Side-chain replacements in a minibinder against a Streptomyces transcriptional activator

The target is a transcriptional activator from Streptomyces, or possibly one domain of it.

Target sequence: MITRIIDVAHTVATHRTPPGPHHNPSAARQAITTGLEADHTAEILYRAWMRLEAACGNRTGLHTAITRLQHINTTLDCSPEPETTQLINQLLKPTPHGETPHP

Starting minibinder sequence: SLSPAEKYELIRLLREFYAAVSGDVTLAEVERFSSKIEELVAGDPEYLEIIRSIGEDARKAALEPDPERRRLKKSVVLNKIANFIGRVERDLQ

Folding the sequences together gives this model.
């Protein structure tokens, strides 16, 4: 296993993202911010950010997270991971009829 | 899909690839790791898609002449490799 500051930030952000008994959106955002200061190319943190903003109903924040990752990928001539593309598609869909989320 | 033994071998190869990218990785090394891993995962379309994405970005990093841009491209690749290791580890659970 590779343990990085990014992985710790991702774990804290996930723990604090709604819903859950320990949710705290401000703490989740702080963890994501701290991790991205260490490595602003860490795609896993952009996914955590997207999930956080979606869980909070913050559509503006969700689009900001997506756009920032897209800008980095375009600037570096890199592509998103398949998991990221799938997540974006799921989070931008209209509210489903209570179906279980799937790729 | 891959057996548990094949998943352990995949993690081993990914760790070696990570170490290579962390250093002064050459295009030849990127091609060698990509080919070896693609062969191992050929029967798993999701894993194959992931390693092809990694290989594409790793080739671009190895060919990047600007030191700062190369460092950033390498960071993207290292993150993708680490994420793939994590995915394989979860699939072993």
């Amino acid at each position: 296993m590779i343990t990085r500051i990014i992985d710790v930030a991702h774990t804290v952000a996930t723990h604090r993202t709604p819903p859950g008994p320990h949710h705290n959106p401000s703490a989740a955002r702080q963890a994501i911010t701290t991790g991205l200061e260490a490595d602003h190319t860490a795609e896993i943190l952009y996914r955590a950010w997207m999930r956080l903003e979606a869980a909070c109903g913050n559509r503006t924040g969700l689009h900001t997270a997506i756009t920032r990752l897209q800008h980095i990928n375009t600037t570096l001539d890199c592509s998103p991971e398949p998991e990221t593309t799938q997540l974006i598609n799921q989070l931008l869909k209209p509210t489903p009829h209570g179906e279980t989320p799937h790729p | 899909s891959l057996s548990p033994a094949e998943k352990y071998e995949l993690i081993r190869l990914l760790r070696e690839f990570y170490a290579a990218v962390s250093g002064d990785v050459t295009l030849a090394e990127v091609e060698r790791f990509s080919s070896k891993i693609e062969e191992l995962v050929a029967g798993d379309p999701e894993y194959l898609e992931i390693i092809r994405s990694i290989g594409e970005d790793a080739r671009k990093a190895a060919l990047e002449p600007d030191p700062e841009r190369r460092r950033l491209k390498k960071s993207v690749v290292l993150n993708k490799i680490a994420n793939f290791i994590g995915r394989v580890e979860r699939d072993l659970q």

All structures and changes in binding described here are computational predictions, and none is measured.

1. The first candidate puts glutamate in place of the binder's Tyr18, in helix 1, and phenylalanine in place of Leu72, in helix 4. It is a poorer predicted binder. Glu18 gives up the tyrosine's packing against target Ile2, while Phe72 keeps contact with target Leu76 and also reaches His40. Either replacement could be responsible, and the starting design remains the running best.

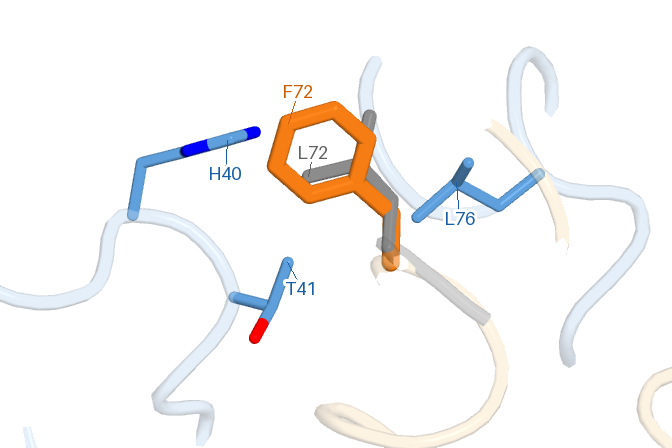
Phenylalanine in place of Leu72 near target His40, Thr41 and Leu76, with the old side chain gray, the new one orange and target residues blue. Only one of the repeated predictions is pictured each time, with dashes for its possible hydrogen bonds; the text counts only contacts that most of the models share.

2. With glutamate in place of Lys60 and lysine in place of Asn83, predicted affinity falls sharply. No reliable complex emerges, leaving only the old contacts as clues. From helix 3, Lys60 forms a salt bridge with target Asp77 and hydrogen-bonds to its backbone, so an acid here would probably be repelled. Asn83, in helix 4, packs against target Ile44 and hydrogen-bonds to Glu81.

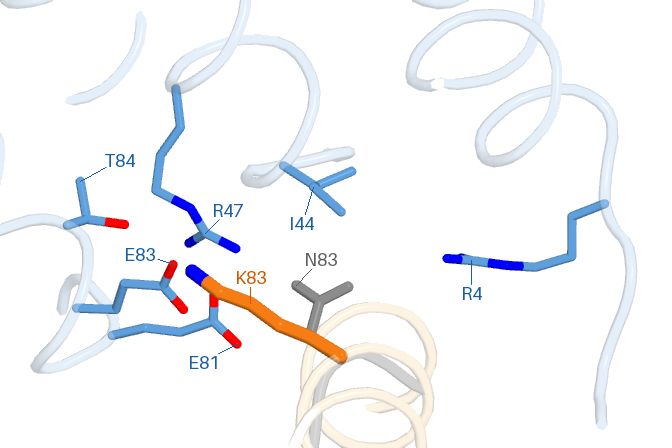
Lysine in place of Asn83, overlaid on the earlier pose, near target Arg4, Ile44, Arg47 and Glu81.

3. Aspartate in place of Lys60, together with tyrosine in place of Lys80, makes predicted binding much weaker. The binder's placement is uncertain. An acid again replaces the partner of target Asp77, and helix 4 loses a flexible lysine that lies against target Glu81 and hydrogen-bonds to the backbone of Ser79.

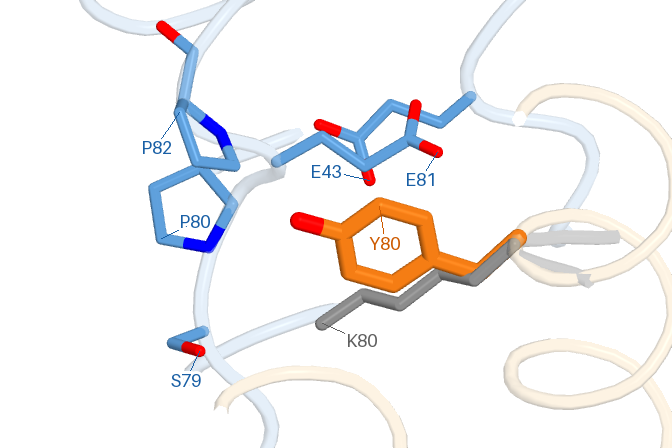
Tyrosine in place of Lys80, overlaid on the earlier pose, near target Ser79, Pro80 and Glu81.

4. This candidate has phenylalanine in place of Tyr18 and glutamate in place of Lys60. The modelled interface deteriorates greatly. The binder adopts a different pose, with Phe18 against target Val8, Ala9 and Thr34 instead of Ile2, and Glu60 without a steady partner. Three candidates now share an acid at position 60 and a large loss, implicating the charge reversal, although none tests it alone.

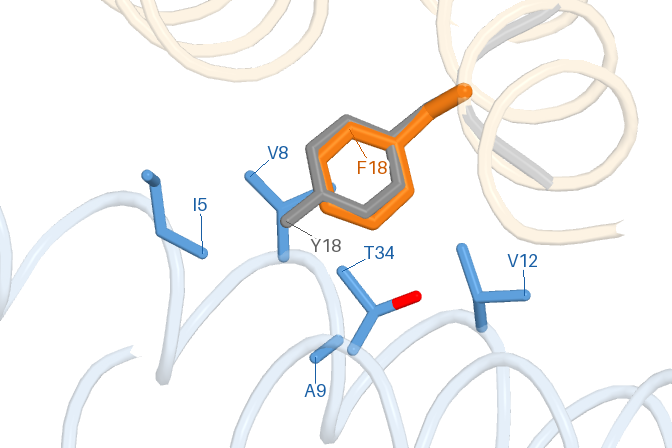
Phenylalanine in place of Tyr18, with the old binder overlaid on the new pose, near target Val8, Ala9 and Thr34.

5. Isoleucine in place of Glu49, threonine in place of Ser53, serine in place of Asn79 and arginine in place of Lys80 are together computed to be highly unfavorable. The model settles on no pose. In the running best, Glu49 of helix 3 rests on target Pro82, and Ser53 only grazes the preceding loop. Asn79, in helix 4, hydrogen-bonds to target Arg4, Asp39 and Thr41. Its amide both donates and accepts hydrogen bonds, and serine may be too short to substitute.

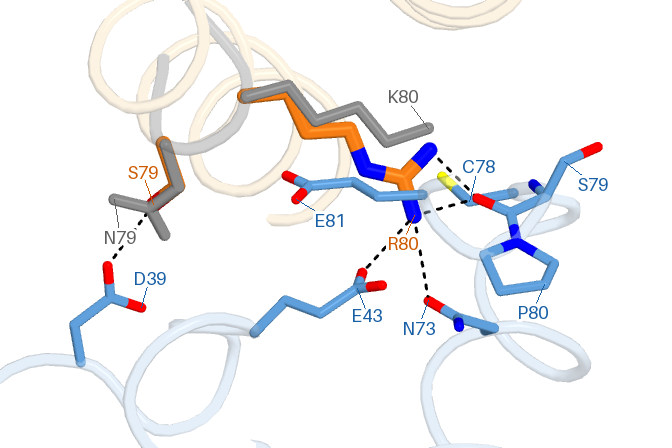
Arginine in place of Lys80 and serine in place of Asn79, near target Asp39, Glu43, Ser79 and Glu81.

6. Tyrosine in place of Val76 and arginine in place of Asn83 yield a far poorer predicted binder. Tyr76, in helix 4, retains the valine's packing on target Thr41 and Cys78, adds Ile72, and hydrogen-bonds to Glu43 and Asn73. Arg83 forms a salt bridge with target Asp7. Elsewhere, Tyr18 trades target Ile2 for a hydrogen bond to Thr3, and Asn79 loses its bond to target Arg4. The larger side chains may gain their contacts by disturbing the existing fit.

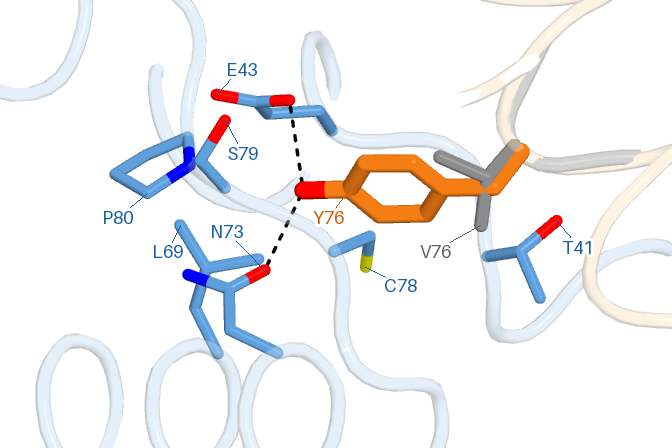
Tyrosine in place of Val76, near target Thr41, Glu43, Asn73 and Cys78.

7. The next candidate combines phenylalanine in place of Tyr18, glycine in place of Leu72, aspartate in place of Val76 and arginine in place of Glu89. Predicted affinity falls steeply, and the pose is unresolved. Glycine removes the side chain that covers target Leu76, while aspartate brings charge to a position packed against target Thr41 and Cys78. Both seem likelier causes than the replacement of Glu89, which only brushes target Met1 from late in helix 4.

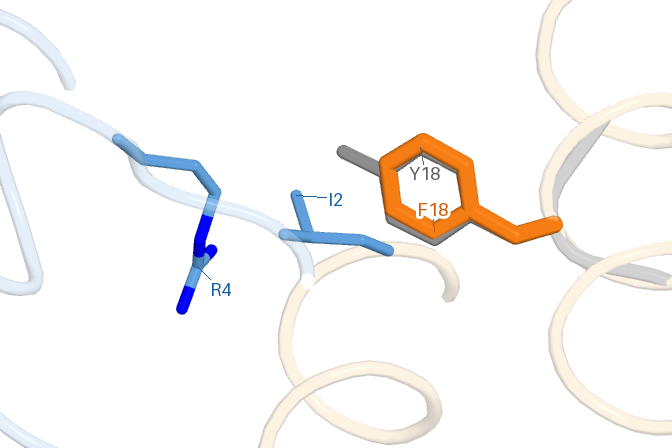
Phenylalanine in place of Tyr18, overlaid on the earlier pose, near target Ile2 and Arg4.

8. With isoleucine in place of Lys80 and aspartate in place of Glu89, predicted binding is far weaker. Ile80 still packs on target Glu81 but cannot hydrogen-bond to the backbone of Ser79. Asp89 loses only the marginal contact with target Met1, so the missing lysine amino group is the more plausible explanation.

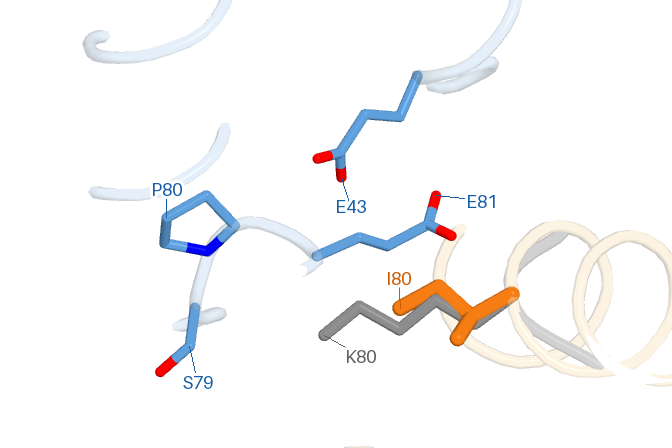
Isoleucine in place of Lys80, near target Ser79, Pro80 and Glu81.

9. Here phenylalanine stands in place of Tyr18, histidine in place of Asn79, aspartate in place of Lys80 and tryptophan in place of Glu89. The modelled interface deteriorates severely, leaving no trustworthy pose. A histidine ring may not reproduce the asparagine's hydrogen-bond geometry, and Asp80 would place negative charge beside target Glu81.

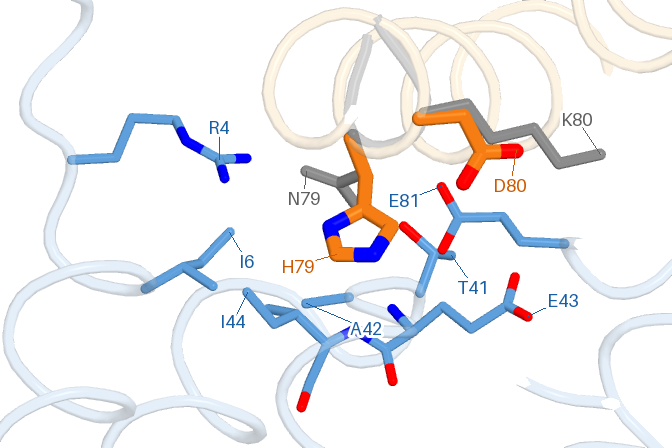
Histidine in place of Asn79 and aspartate in place of Lys80, overlaid on the earlier pose, near target Arg4, Thr41 and Glu81.

10. Serine in place of Asp57, isoleucine in place of Leu72, proline in place of Ser75 and aspartate in place of Glu89 are computed to be strongly unfavorable as a set. Ile72 still meets target Leu76, but Ser57, in helix 3, loses the packing on target Cys78, and Asp89 has no steady contact. Pro75 lacks the hydroxyl that bonds to target Asp39 and Thr41, and it may distort helix 4. Consistent with this, Asn79 also loses a hydrogen bond to target Thr41.

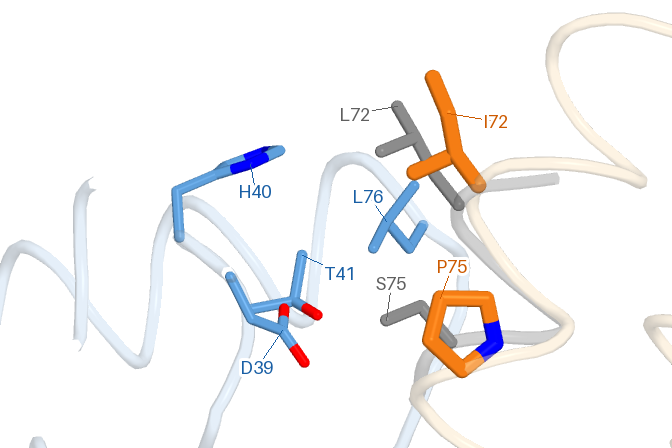
Isoleucine in place of Leu72 and proline in place of Ser75, near target Asp39, His40, Thr41 and Leu76.

11. A candidate with alanine in place of Arg15, threonine in place of Leu72, threonine in place of Lys80 and leucine in place of Glu89 is a much poorer predicted binder. Its docking is uncertain. Arg15, in helix 1, and Glu89 merely skim target Met1. The threonines probably matter more, offering less nonpolar surface to target Leu76 and less reach toward Ser79.

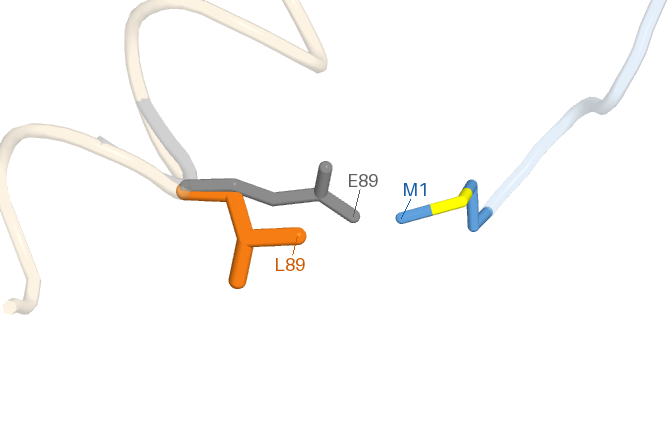
Leucine in place of Glu89, overlaid on the earlier pose, near target Met1.

12. Given glutamate in place of Arg15, phenylalanine in place of Tyr18, threonine in place of Asp57 and alanine in place of Val76, predicted affinity falls a long way. No dependable pose results. Asp57 and Val76 both pack on target Cys78, so changing them together may leave it poorly covered, though the helix 1 replacements could also contribute.

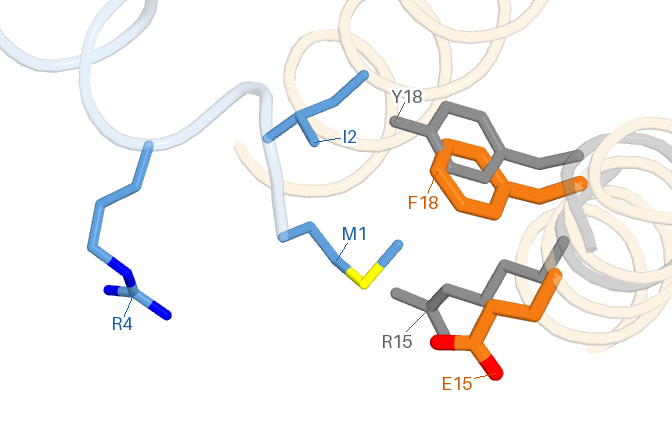
Phenylalanine in place of Tyr18 and glutamate in place of Arg15, near target Met1, Ile2 and Arg4.

13. This candidate carries asparagine in place of Asp57, leucine in place of Lys73, glutamate in place of Ser75 and glutamine in place of Asn79. Predicted binding is much weaker, with no clear arrangement of the chains. Lys73, in helix 4, ordinarily packs on target Leu76. Glu75 would bring an acid up to target Asp39, and Gln79 keeps the amide but extends it by a carbon, perhaps too far for the original hydrogen bonds.

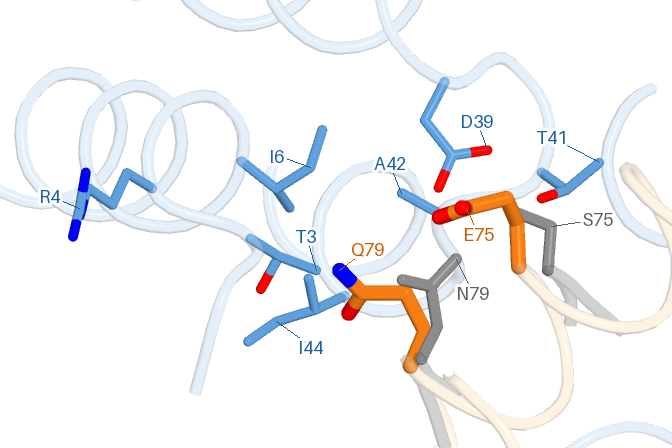
Glutamine in place of Asn79 and glutamate in place of Ser75, near target Arg4, Asp39 and Thr41.

14. Aspartate in place of Arg69 and isoleucine in place of Val76 make the modelled interface deteriorate greatly. The model cannot place the binder reliably. Arg69, early in helix 4, hydrogen-bonds to the backbone of target Thr75, a role for which a short acid is ill suited. Isoleucine adds just one carbon at position 76, but its own effect is not isolated.

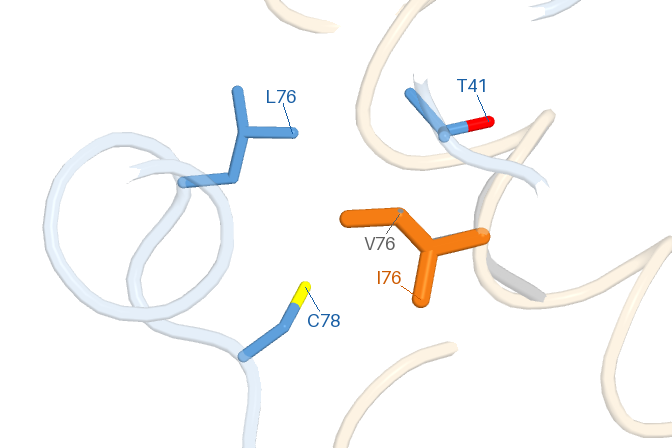
Isoleucine in place of Val76, overlaid on the earlier pose, near target Thr41, Leu76 and Cys78.

15. With isoleucine in place of Arg15, histidine in place of Asp57, serine in place of Leu72 and arginine in place of Asn79, predicted affinity falls heavily. The pose is undetermined. Serine offers little to the nonpolar target Leu76, and Arg79 would introduce bulk and positive charge beside target Arg4.

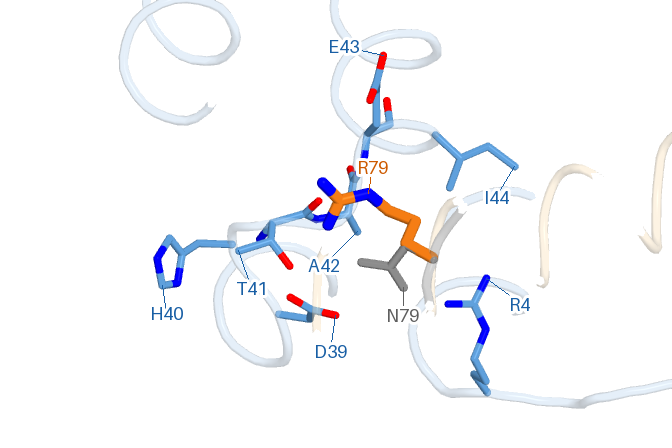
Arginine in place of Asn79, overlaid on the earlier pose, near target Arg4, Asp39, Thr41 and Ala42.

16. Methionine in place of Lys80 and aspartate in place of Asn83 give a poorer predicted binder. Met80 preserves the packing on target Glu81 but loses the bond to the Ser79 backbone. Asp83 keeps contact with target Ile44 and forms salt bridges with Arg4 and Arg47, while approaching the like charges of Asp7 and Glu81. The losses may outweigh the new attractions, and the starting design is still the running best.

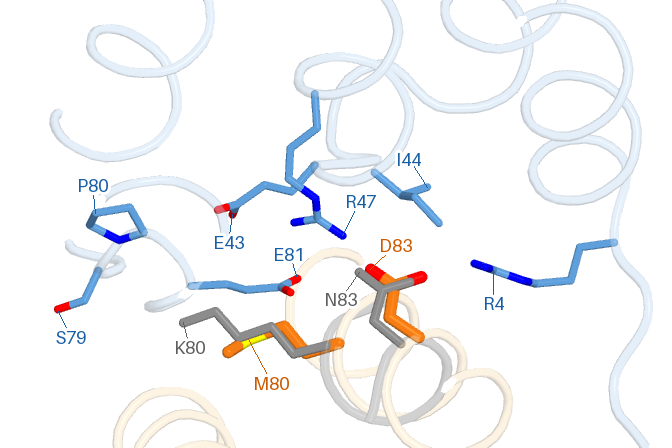
Aspartate in place of Asn83 and methionine in place of Lys80, near target Arg4, Arg47, Ser79 and Glu81.

17. With asparagine in place of Ser53 and proline in place of Arg87, predicted affinity rises. Where serine only grazes the target loop, the longer Asn53 hydrogen-bonds to Ser79 and the backbone of Pro80, and packs on Pro82. The binder's Asp57 also gains a bond to the backbone of target Ser79. Position 87, in helix 4, has no steady target contact either way, so Asn53 is the likelier source of the gain. Both replacements enter the running best.

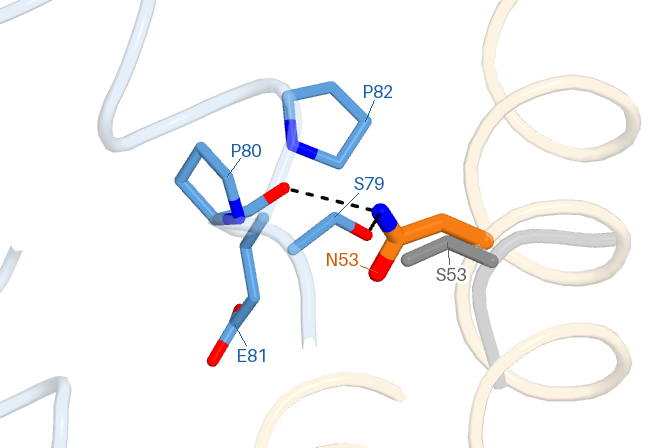
Asparagine in place of Ser53, near target Ser79, Pro80, Glu81 and Pro82.

18. To that design are added leucine in place of Ile11, arginine in place of Tyr18, threonine in place of Ser34 and aspartate in place of Asn83. The modelled interface improves. Positions 11, in helix 1, and 34, in helix 2, remain out of steady contact, and Arg18 gives up target Ile2. Asp83 exchanges hydrogen bonds to target Arg4 and Glu81, and packing on Ile44, for a salt bridge with Arg47, although it lies against the acidic Glu81. Unlike candidate 16, this one retains Lys80, which may help offset that repulsion. No single replacement can take the credit, and all four are carried forward.

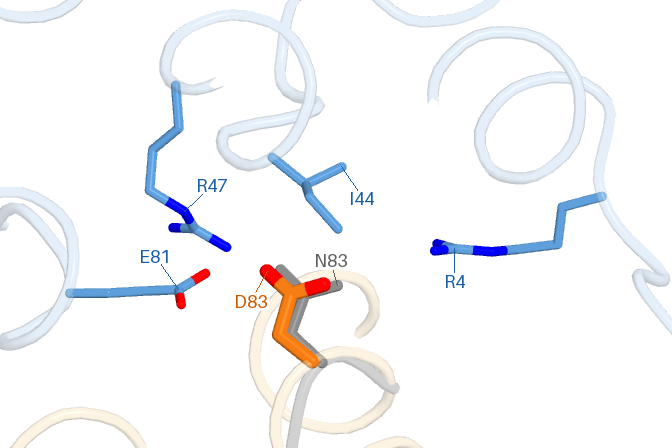
Aspartate in place of Asn83, near target Arg4, Ile44, Arg47 and Glu81.

19. Tyrosine in place of Glu49 and glycine in place of Asp83 are jointly computed to be unfavorable. Tyr49 packs on target Pro82 as glutamate does. Gly83 loses the salt bridge to target Arg47, and Asn79 loses its bonds to target Arg4 and the Thr41 backbone. Glycine may both remove an anchor and loosen helix 4. The running best is unchanged.

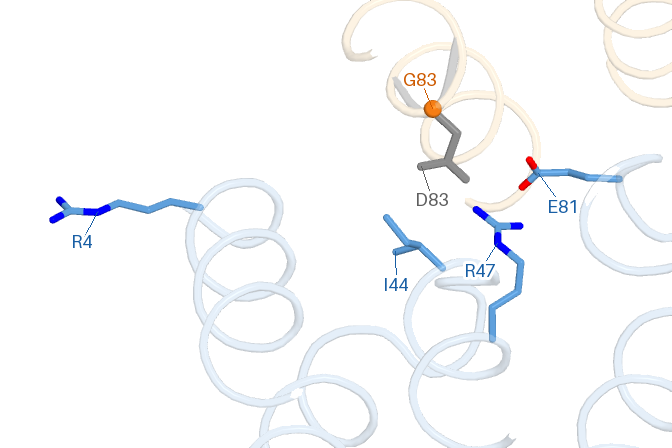
Glycine in place of Asp83, near target Arg4, Ile44, Arg47 and Glu81.

The best design overall is candidate 18, a far better predicted binder than the start, with a confidently modelled interface. It carries Asn53 and Pro87 from candidate 17, plus Leu11, Arg18, Thr34 and Asp83.

Final sequence: SLSPAEKYELLRLLREFRAAVSGDVTLAEVERFTSKIEELVAGDPEYLEIIRNIGEDARKAALEPDPERRRLKKSVVLNKIADFIGPVERDLQ

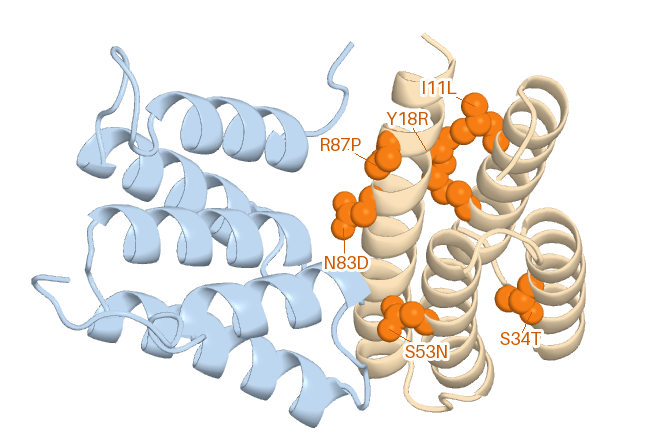
The final complex, with the target pale blue, the binder pale orange and side chains that differ from the start as orange spheres.

For this target, the predictions favor an interface carried by binder helices 3 and 4, though every inference about a single position rests on combined replacements. On helix 4, they favor compact polar residues, Ser75 and Asn79, facing target Asp39 and Thr41, with Asn79 also reaching Arg4. Nonpolar Leu72 and the long chain of Lys73 cover target Leu76, while Val76 fits against Thr41 and Cys78. Arg69 and Lys80 supply long hydrogen-bond donors to the target backbone, and aspartate at 83 suits target Arg47 when Lys80 is retained.

On helix 3, the predictions favor a positive charge at 60 for target Asp77, with Asp57, Asn53 and Glu49 following the target from Cys78 to Pro82. The helix 1 contact with target Ile2 appears dispensable. They weigh against acids at 60, proline or glutamate at 75, small or polar residues at 72, basic residues or glycine at 83, and every substitute tried for Val76, Asn79 and Lys80.